Editing a nanobody against an Actinomycetes cupin

Target, a cupin from Actinomycetes: MSTGSHGDVQLENEHFRVTQWTIEPGGVIPMHRHDFEYVVIPLVTDIMHVRNADGTEIEAALQTGVSYTRPAGSEHEVSNPHSSANIVFVEVEKLA

Starting nanobody (numbered sequentially, without an antibody scheme): QVQLVESGGGSVQAGGSLRLSCAASGNTSNIKNMGWFRQGPGKEREGVASINKRGIFFYYTDSVKGRFTISQDNAKNTIYLQMNSLKPEDTAMYFCAGEDDSDEVVYYPEDFDYWGRGTQVTVSS

Here is the predicted structure of the unmutated complex.
């Protein structure tokens, strides 16, 4: 089933896994849980929609190159419901 | 020792606009989230909009999306609520709130530690 999103693992070693994510217009990364703390590095400036596991919806204002962290245990779906452009960001997971 | 003071409330006809301000003072360095809540006649207090200190994550309740905008000026320790296309059902006492624990935006009243005294917004039809 097409979600309108894809992830490309750029590298992984014993300490980090780095994945570039793309969410096409109208696309979604379906509900998922993050087992590790991670850094998000936006490659675009846009608004990403987030629906948390409890059903609450929030927005993330991504700015190109302005990184932020997210804790381990985060569980959410992220989507691109309003933009006509791809949302693109890199996730760096701290494995150890 | 955090004090929150709201201003900008008042009366307006439906379709009008108001801009609320909330200035924080005291030991504000630990504040991680600020938001707006409202309580209408005979109703429980509900979250309206919240923003985290870095301005990355924000929340709006469904009934105000597209009409209200939360913003902040961290140099002044102030948040704003721009309220456009006001409706009679937006009539309420509006409260500013802050909390110092969460790394993500929060929006339930019980998650907030600091509260202002409120400012009244009345929207007539």
């Amino acid at each position: 089933m097409s979600t309108g999103s894809h992830g490309d693992v750029q590298l992984e070693n014993e300490h980090f896994r780095v994945t570039q994510w793309t969410i096409e217009p109208g696309g979604v990364i379906p509900m998922h849980r993050h087992d590790f703390e991670y850094v998000v590095i936006p490659l675009v400036t846009d608004i990403m929609h987030v629906r948390n596991a409890d059903g609450t919806e929030i927005e993330a204002a991504l700015q190109t190159g302005v990184s932020y962290t997210r804790p381990a245990g985060s569980e959410h779906e992220v989507s691109n419901p309003h933009s006509s452009a791809n949302i693109v960001f890199v996730e760096v997971e701290k494995l150890a | 020792q955090v004090q929150l003071v709201e201003s900008g409330g008042g009366s307006v006809q439906a379709g009008g606009s108001l801009r609320l301000s909330c200035a924080a003072s005291g030991n504000t360095s630990n504040i991680k989230n600020m938001g707006w809540f409202r309580q209408g006649p005979g109703k429980e207090r509900e979250g309206v909009a919240s923003i985290n200190k870095r301005g990355i994550f924000f929340y709006y309740t469904d009934s105000v999306k597209g009409r209200f905008t939360i913003s902040q000026d961290n140099a002044k320790n102030t948040i704003y609520l721009q309220m456009n296309s006001l409706k009679p059902e937006d009539t309420a006492m509006y409260f500013c709130a802050g909390e110092d624990d969460s790394d993500e935006v929060v929006y339930y009243p019980e998650d907030f530690d600091y509260w202002g005294r409120g400012t009244q917004v009345t929207v007539s039809s």

All structures and binding effects described here are computed, and none is measured.

Round 1. What happens when the binder's CDR2 loop takes the edit Phe58→Lys? Prediction: The variant is a far poorer predicted binder, so the starting design remains the parent, the best design so far. Phe58 makes a backbone-to-backbone hydrogen bond with target Glu59, whereas the lysine variant cannot be placed reliably on the target. Lysine has the same backbone groups, which suggests that the aromatic side chain helps support this pairing.

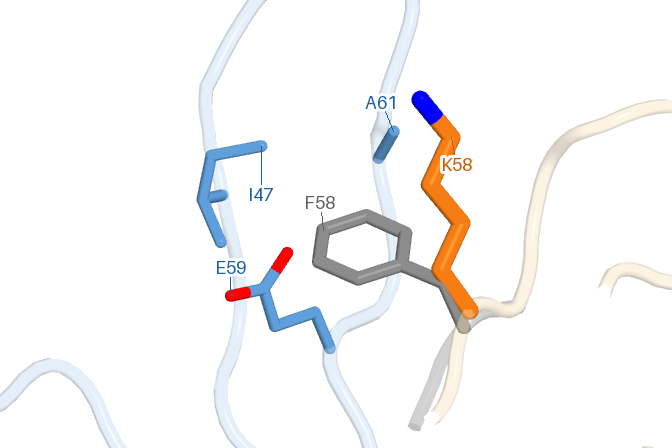
Phe58→Lys is shown with the old side chain in gray, the new one in orange, and target Ile47, Glu59 and Ala61 in blue. In every panel, a dashed line is a polar contact in that particular model; the description keeps to bonds found in a majority of the models.

Round 2. How does Val105→Ser, in CDR3, affect binding? Prediction: Predicted binding is much weaker, and the edit is dropped. Val105 rests against target Ile58, a hydrophobic strand residue, and with serine no dependable binding geometry emerges. A small polar side chain probably cannot cover the isoleucine as valine does.

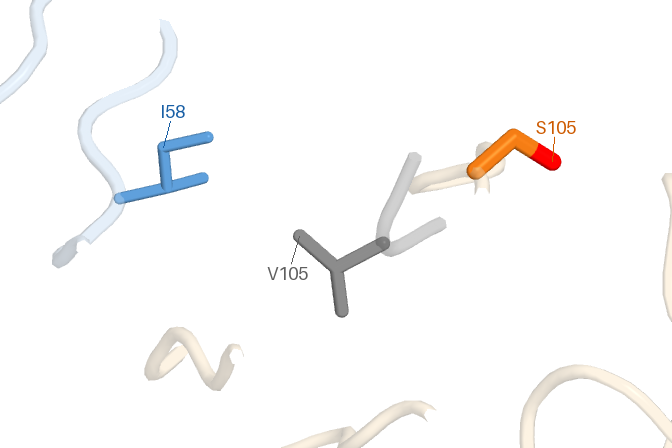
Val105→Ser is overlaid on the parent's pose beside target Ile58.

Round 3. What comes of pairing Asn52→Asp in CDR2 with Glu104→Asp in CDR3? Prediction: The pair is computed to be favorable, and both edits enter the parent. Binder position 52 has no lasting target contact before or after, while the shorter acid at 104 keeps the salt bridge to target Arg70. Binder Arg54 also moves its hydrogen bond from the backbone of target Ser67 to that of Thr69. A shorter bridge may seat the loops better, but neither edit can be credited alone.

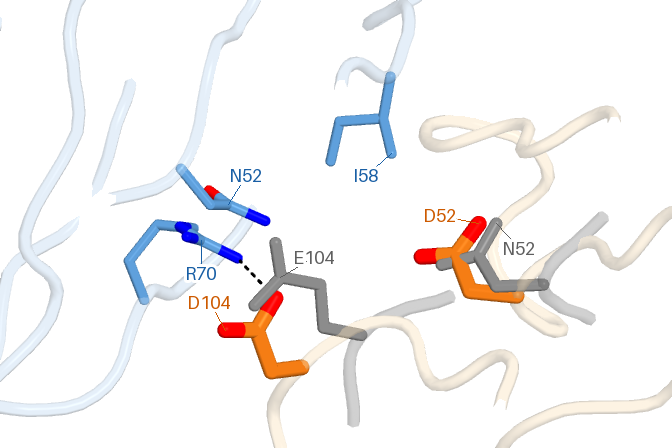
The binder edits Glu104→Asp and Asn52→Asp appear with target Asn52, Ile58 and Arg70.

Round 4. What is the effect of Tyr108→Arg in CDR3? Prediction: Computed binding is about the same, and the parent is kept. Tyr108 only grazes target Asp54 and Thr56, and arginine forms no persistent contact. An acid nearby is evidently not enough to produce a salt bridge.

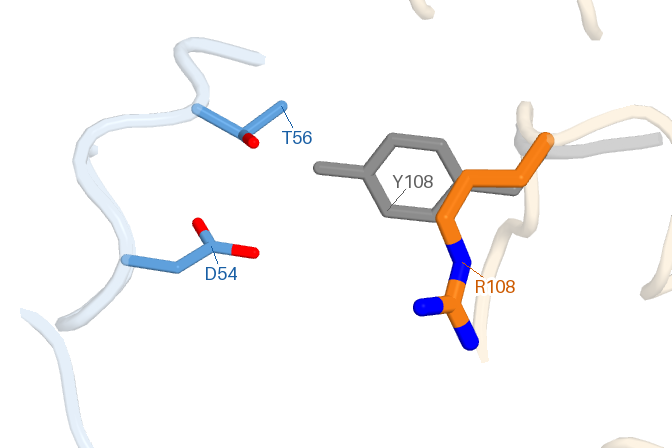
Tyr108→Arg is drawn with target Asp54 and Thr56.

Round 5. How does the design respond to Phe57→Trp in CDR2? Prediction: The edit is expected to reduce affinity and is set aside. Phe57 lies against target Ile58, Ala60, Tyr68 and Arg70, and tryptophan reaches these plus Val50 and Glu59. However, hydrogen bonds are lost from binder Arg54 to the target Thr69 backbone and from binder Tyr107 to target Asp54. The larger ring may gain its extra contact by displacing its neighbors.

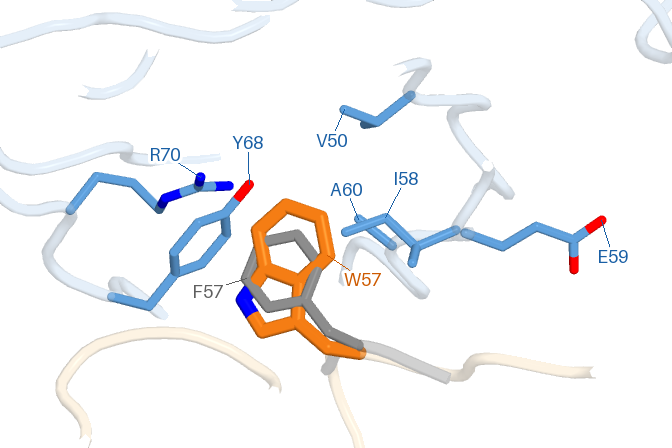
Phe57→Trp is shown among target Val50, Ile58, Glu59, Ala60, Tyr68 and Arg70.

Round 6. What follows from Tyr59→Phe in CDR2 together with Tyr108→Lys in CDR3? Prediction: The variant is level with the parent by the score and is not adopted. Phenylalanine at 59 touches target Thr56 and Ile58 just as tyrosine does, so the hydroxyl appears dispensable. Lys108 merely brushes target Asp54, in keeping with a position at the edge of the interface.

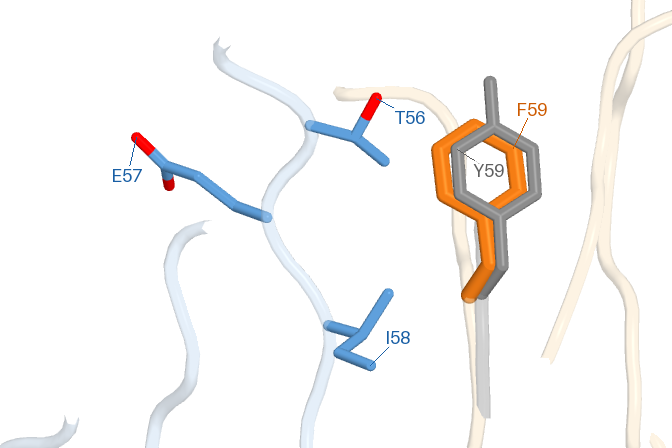
Tyr59→Phe appears beside target Thr56, Glu57 and Ile58.

Round 7. What if Phe57→Tyr in CDR2 is combined with Tyr107→Phe in CDR3? Prediction: The combination is computed to be strongly unfavorable, and the parent stands. No trustworthy complex is modelled. One edit adds a hydroxyl at the largely nonpolar patch around target Ile58, Ala60 and Tyr68. The other removes the hydroxyl from Tyr107, which hydrogen bonds to target Asp54 and Thr56 in the parent. Either or both could be responsible.

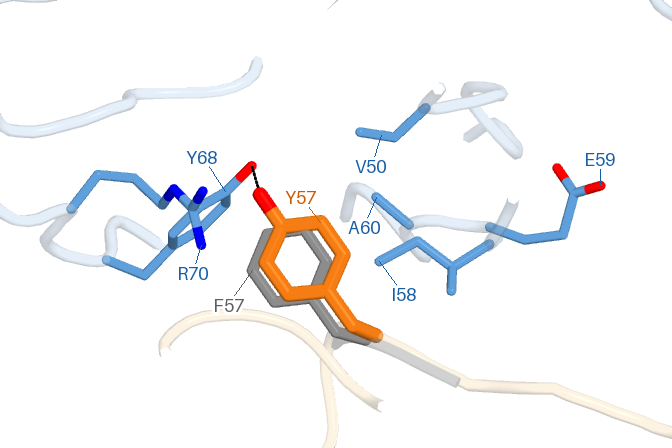
Phe57→Tyr is drawn with target residues including Ile58, Ala60, Tyr68 and Arg70.

Round 8. How do Phe57→Asn and Tyr107→Ser fare at the same two positions? Prediction: This variant is far inferior by the score and is discarded. Its placement on the target is uncertain. Small polar residues probably replace neither the broad nonpolar face of Phe57 nor the reach of Tyr107 toward target Asp54 and Thr56, though the two effects cannot be separated.

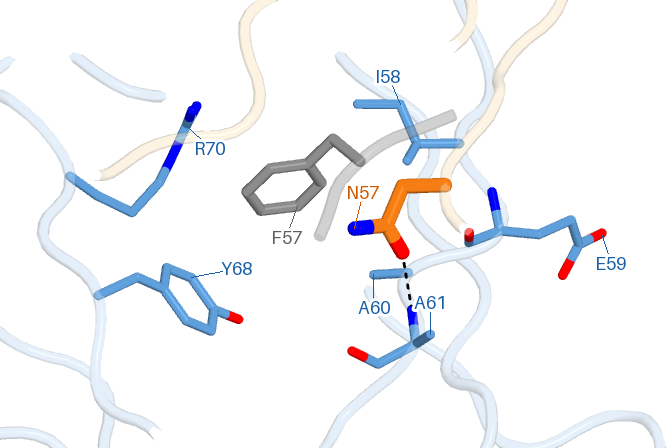
Phe57→Asn is shown with target Ile58, Glu59, Ala60, Ala61, Tyr68 and Arg70.

Round 9. What do Arg54→Phe in CDR2 and Asp104→Glu in CDR3 do together? Prediction: Predicted binding is weaker, so neither edit is kept. Arg54 hydrogen bonds to the target Thr69 backbone, whereas phenylalanine, with no side-chain donor, finds no stable partner. Glu104 retains the bridge to target Arg70 and adds a hydrogen bond to target Ser74. Binder Phe58 gains contact with target Glu59, while binder Phe57 loses target Ile58. The cost may come from losing the arginine, lengthening the acid, or both.

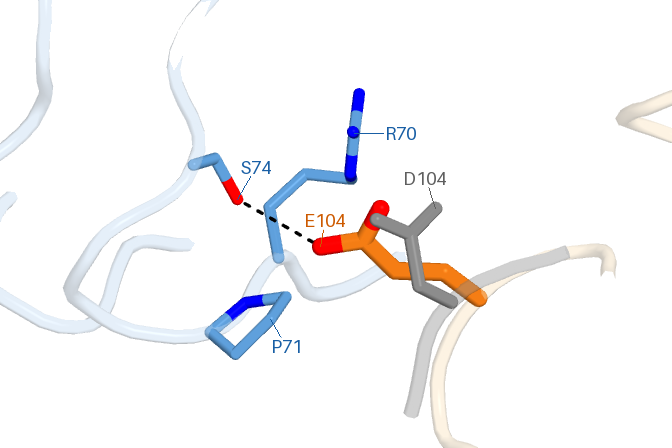
Asp104→Glu appears with target Arg70, Pro71 and Ser74.

Round 10. Where does Tyr108→Asn in CDR3 leave the design? Prediction: Expected affinity is essentially unchanged, and the parent stays. The faint contacts of tyrosine with target Asp54 and Thr56 disappear, and asparagine makes no steady ones of its own. This side chain again seems to contribute little.

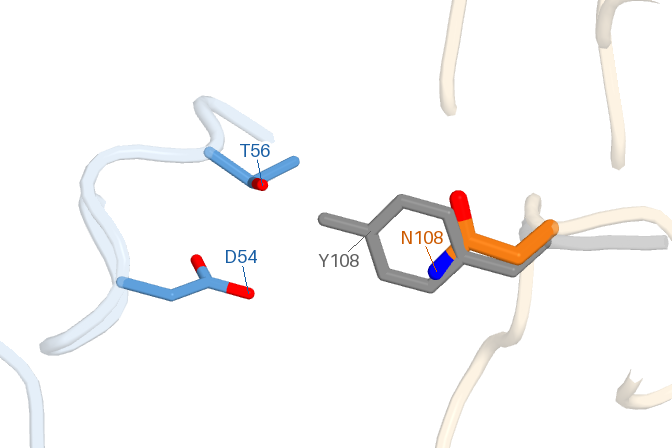
Tyr108→Asn is shown near target Asp54 and Thr56.

Round 11. What results from Val106→Gly in CDR3? Prediction: The variant is a better predicted binder and becomes the parent. Neither residue holds a contact with the target, but the surroundings change. Binder Asp103 gains a backbone hydrogen bond to target Arg70, and binder Asp104 gains a hydrogen bond to target Asn52. Glycine's flexibility may let the loop settle more closely, outweighing a new approach between the like charges of binder Arg54 and target Arg70.

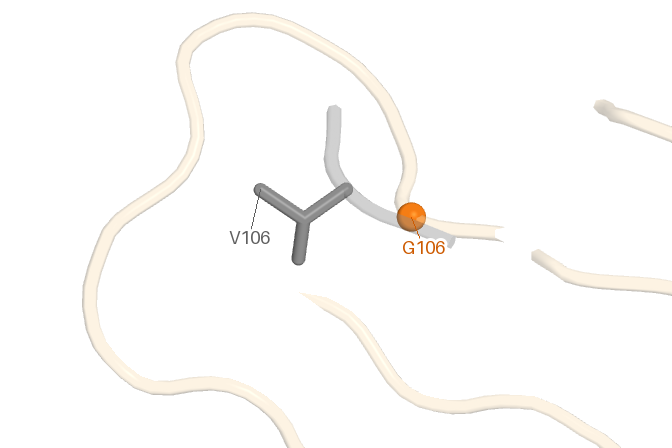
Val106→Gly is shown with no target residue close enough to be drawn.

Round 12. How do the adjacent CDR2 edits Phe57→Asp and Phe58→Tyr play out? Prediction: They are expected to reduce affinity sharply and are rejected. In the parent, Phe57 covers the patch around target Ile58 and Tyr68, while Phe58 touches target Ala61 and pairs with the target Glu59 backbone. The variant has no reliable bound arrangement. Burying a charge at 57 is a plausible cause, although the hydroxyl at 58 may contribute.

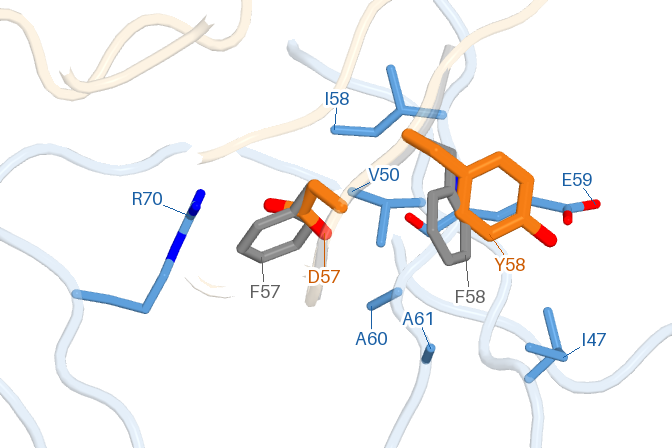
Phe57→Asp and Phe58→Tyr are overlaid on the parent's pose with target residues including Ile47, Ile58, Ala61 and Arg70.

Round 13. What does Ser102→Arg do in CDR3? Prediction: Predicted binding is much stronger, and the edit is carried forward. Serine has no regular partner, but arginine forms a salt bridge with target Asp54 and a hydrogen bond with target Thr56. Its length and positive charge appear well suited to this acidic spot. Binder Phe58 also gains packing against target Ile47 and Glu59, and binder Tyr107 bonds to the target Glu57 backbone. In exchange, binder Ile56 leaves target Ala60, and binder Tyr59 leaves target Thr56 and Ile58.

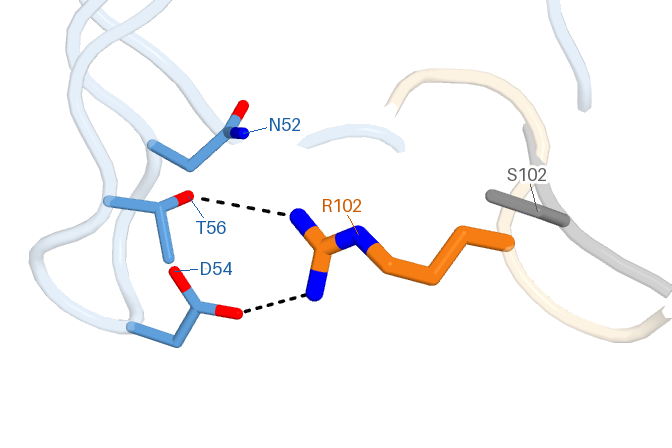
Ser102→Arg is drawn with target Asn52, Asp54 and Thr56.

Round 14. What happens with Gly55→Ile and Phe58→Met in CDR2? Prediction: The result is a far poorer predicted binder, and the parent is retained. Position 55 only skims target Ala61 with either residue. Met58 keeps the backbone bond to target Glu59 but lacks the ring's packing against target Ile47, Glu59 and Ala61. The binder shifts, its Arg102 losing the bond to target Thr56 and its Tyr107 losing contact with target Glu57 and Ile58. Either the missing ring or the added bulk at 55 could drive this movement.

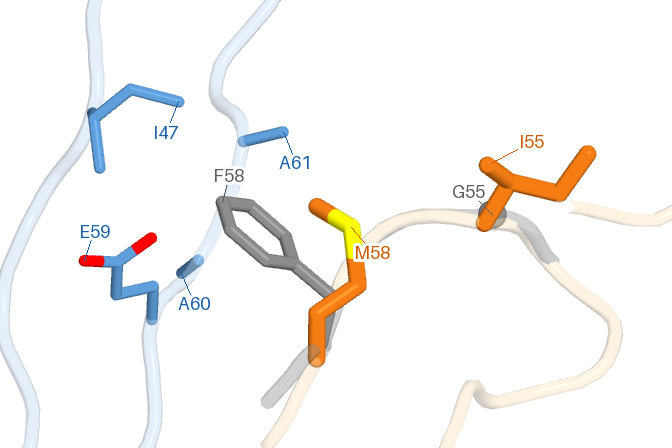
Phe58→Met and Gly55→Ile appear with target Ile47, Glu59, Ala60 and Ala61.

Round 15. How does Asp103→Arg in CDR3 compare with the parent? Prediction: It is computed to be highly unfavorable and is not kept. Asp103 forms a salt bridge with target Arg70 and rests on target Pro71, whereas arginine hardly meets Arg70. Binder Arg102 also loses its hydrogen bond to target Thr56. Reversing the charge probably turns attraction into repulsion and unsettles the loop.

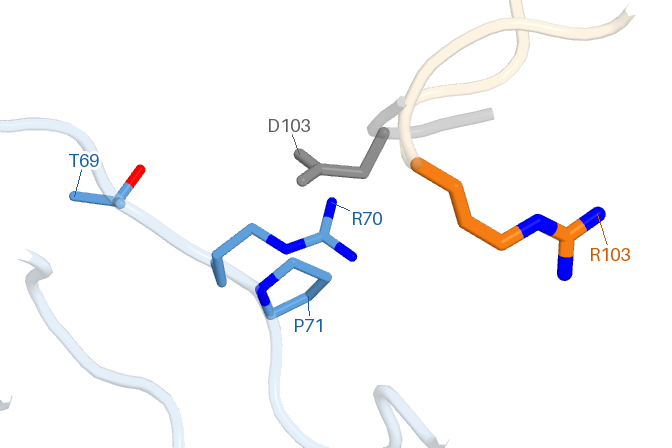
Asp103→Arg is shown beside target Thr69, Arg70 and Pro71.

Round 16. What is the effect of Phe57→Ile in CDR2 with Tyr108→Phe in CDR3? Prediction: The variant is far inferior by the score, and both edits are dropped. No convincing pose is found. Tyr108 only brushes target Thr56 and tolerates other replacements, so suspicion falls on position 57, though this round does not isolate it. Branched isoleucine may be unable to match a flat ring against target Ile58, Ala60, Tyr68 and Arg70.

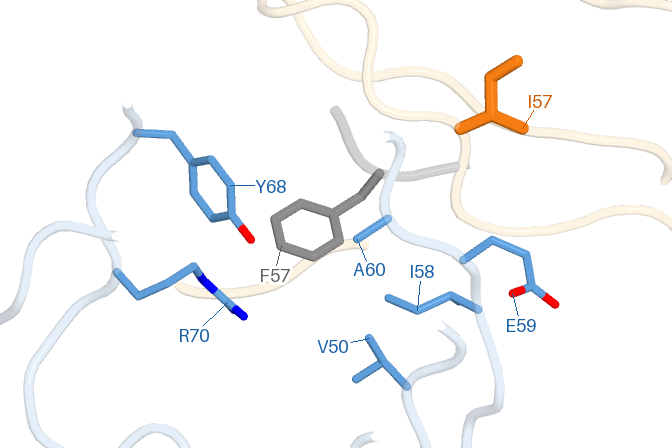
Phe57→Ile is overlaid on the parent's pose with target residues including Ile58, Ala60, Tyr68 and Arg70.

The best design overall comes from round 13 and carries Asn52→Asp, Ser102→Arg, Glu104→Asp and Val106→Gly. It is a far better predicted binder than the start, with a confidently modelled interface.

Final sequence: QVQLVESGGGSVQAGGSLRLSCAASGNTSNIKNMGWFRQGPGKEREGVASIDKRGIFFYYTDSVKGRFTISQDNAKNTIYLQMNSLKPEDTAMYFCAGEDDRDDVGYYPEDFDYWGRGTQVTVSS

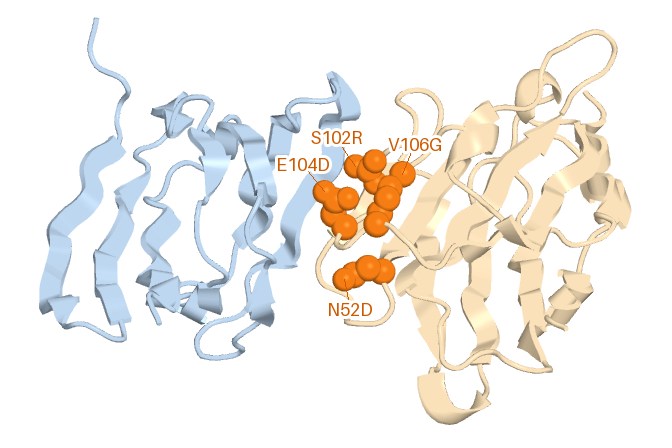
The whole final complex is shown with the target in pale blue, the binder in pale orange, and side chains that differ from the start as orange spheres.

What does this target want from a binder? In CDR2, the predictions favor a hydrophobic stretch, with Ile56 and Phe58 pairing their backbones with target Ala61 and Glu59. Phenylalanine is preferred at both 57 and 58, since every variant replacing either has weaker predicted binding, although most carry a second edit. Binder Arg54 adds a hydrogen bond to the target Thr69 backbone.

In CDR3, they favor matched charges: arginine at 102 for target Asp54, and aspartates at 103 and 104 for target Arg70. They also favor nonpolar Val105 against target Ile58, a flexible glycine at 106, and Tyr107 lying along target Thr56 to Ile58. Binder position 108 tolerates varied side chains. The changes they argue against are replacing either CDR2 phenylalanine, putting a small polar residue at 105, and placing a positive charge at 103.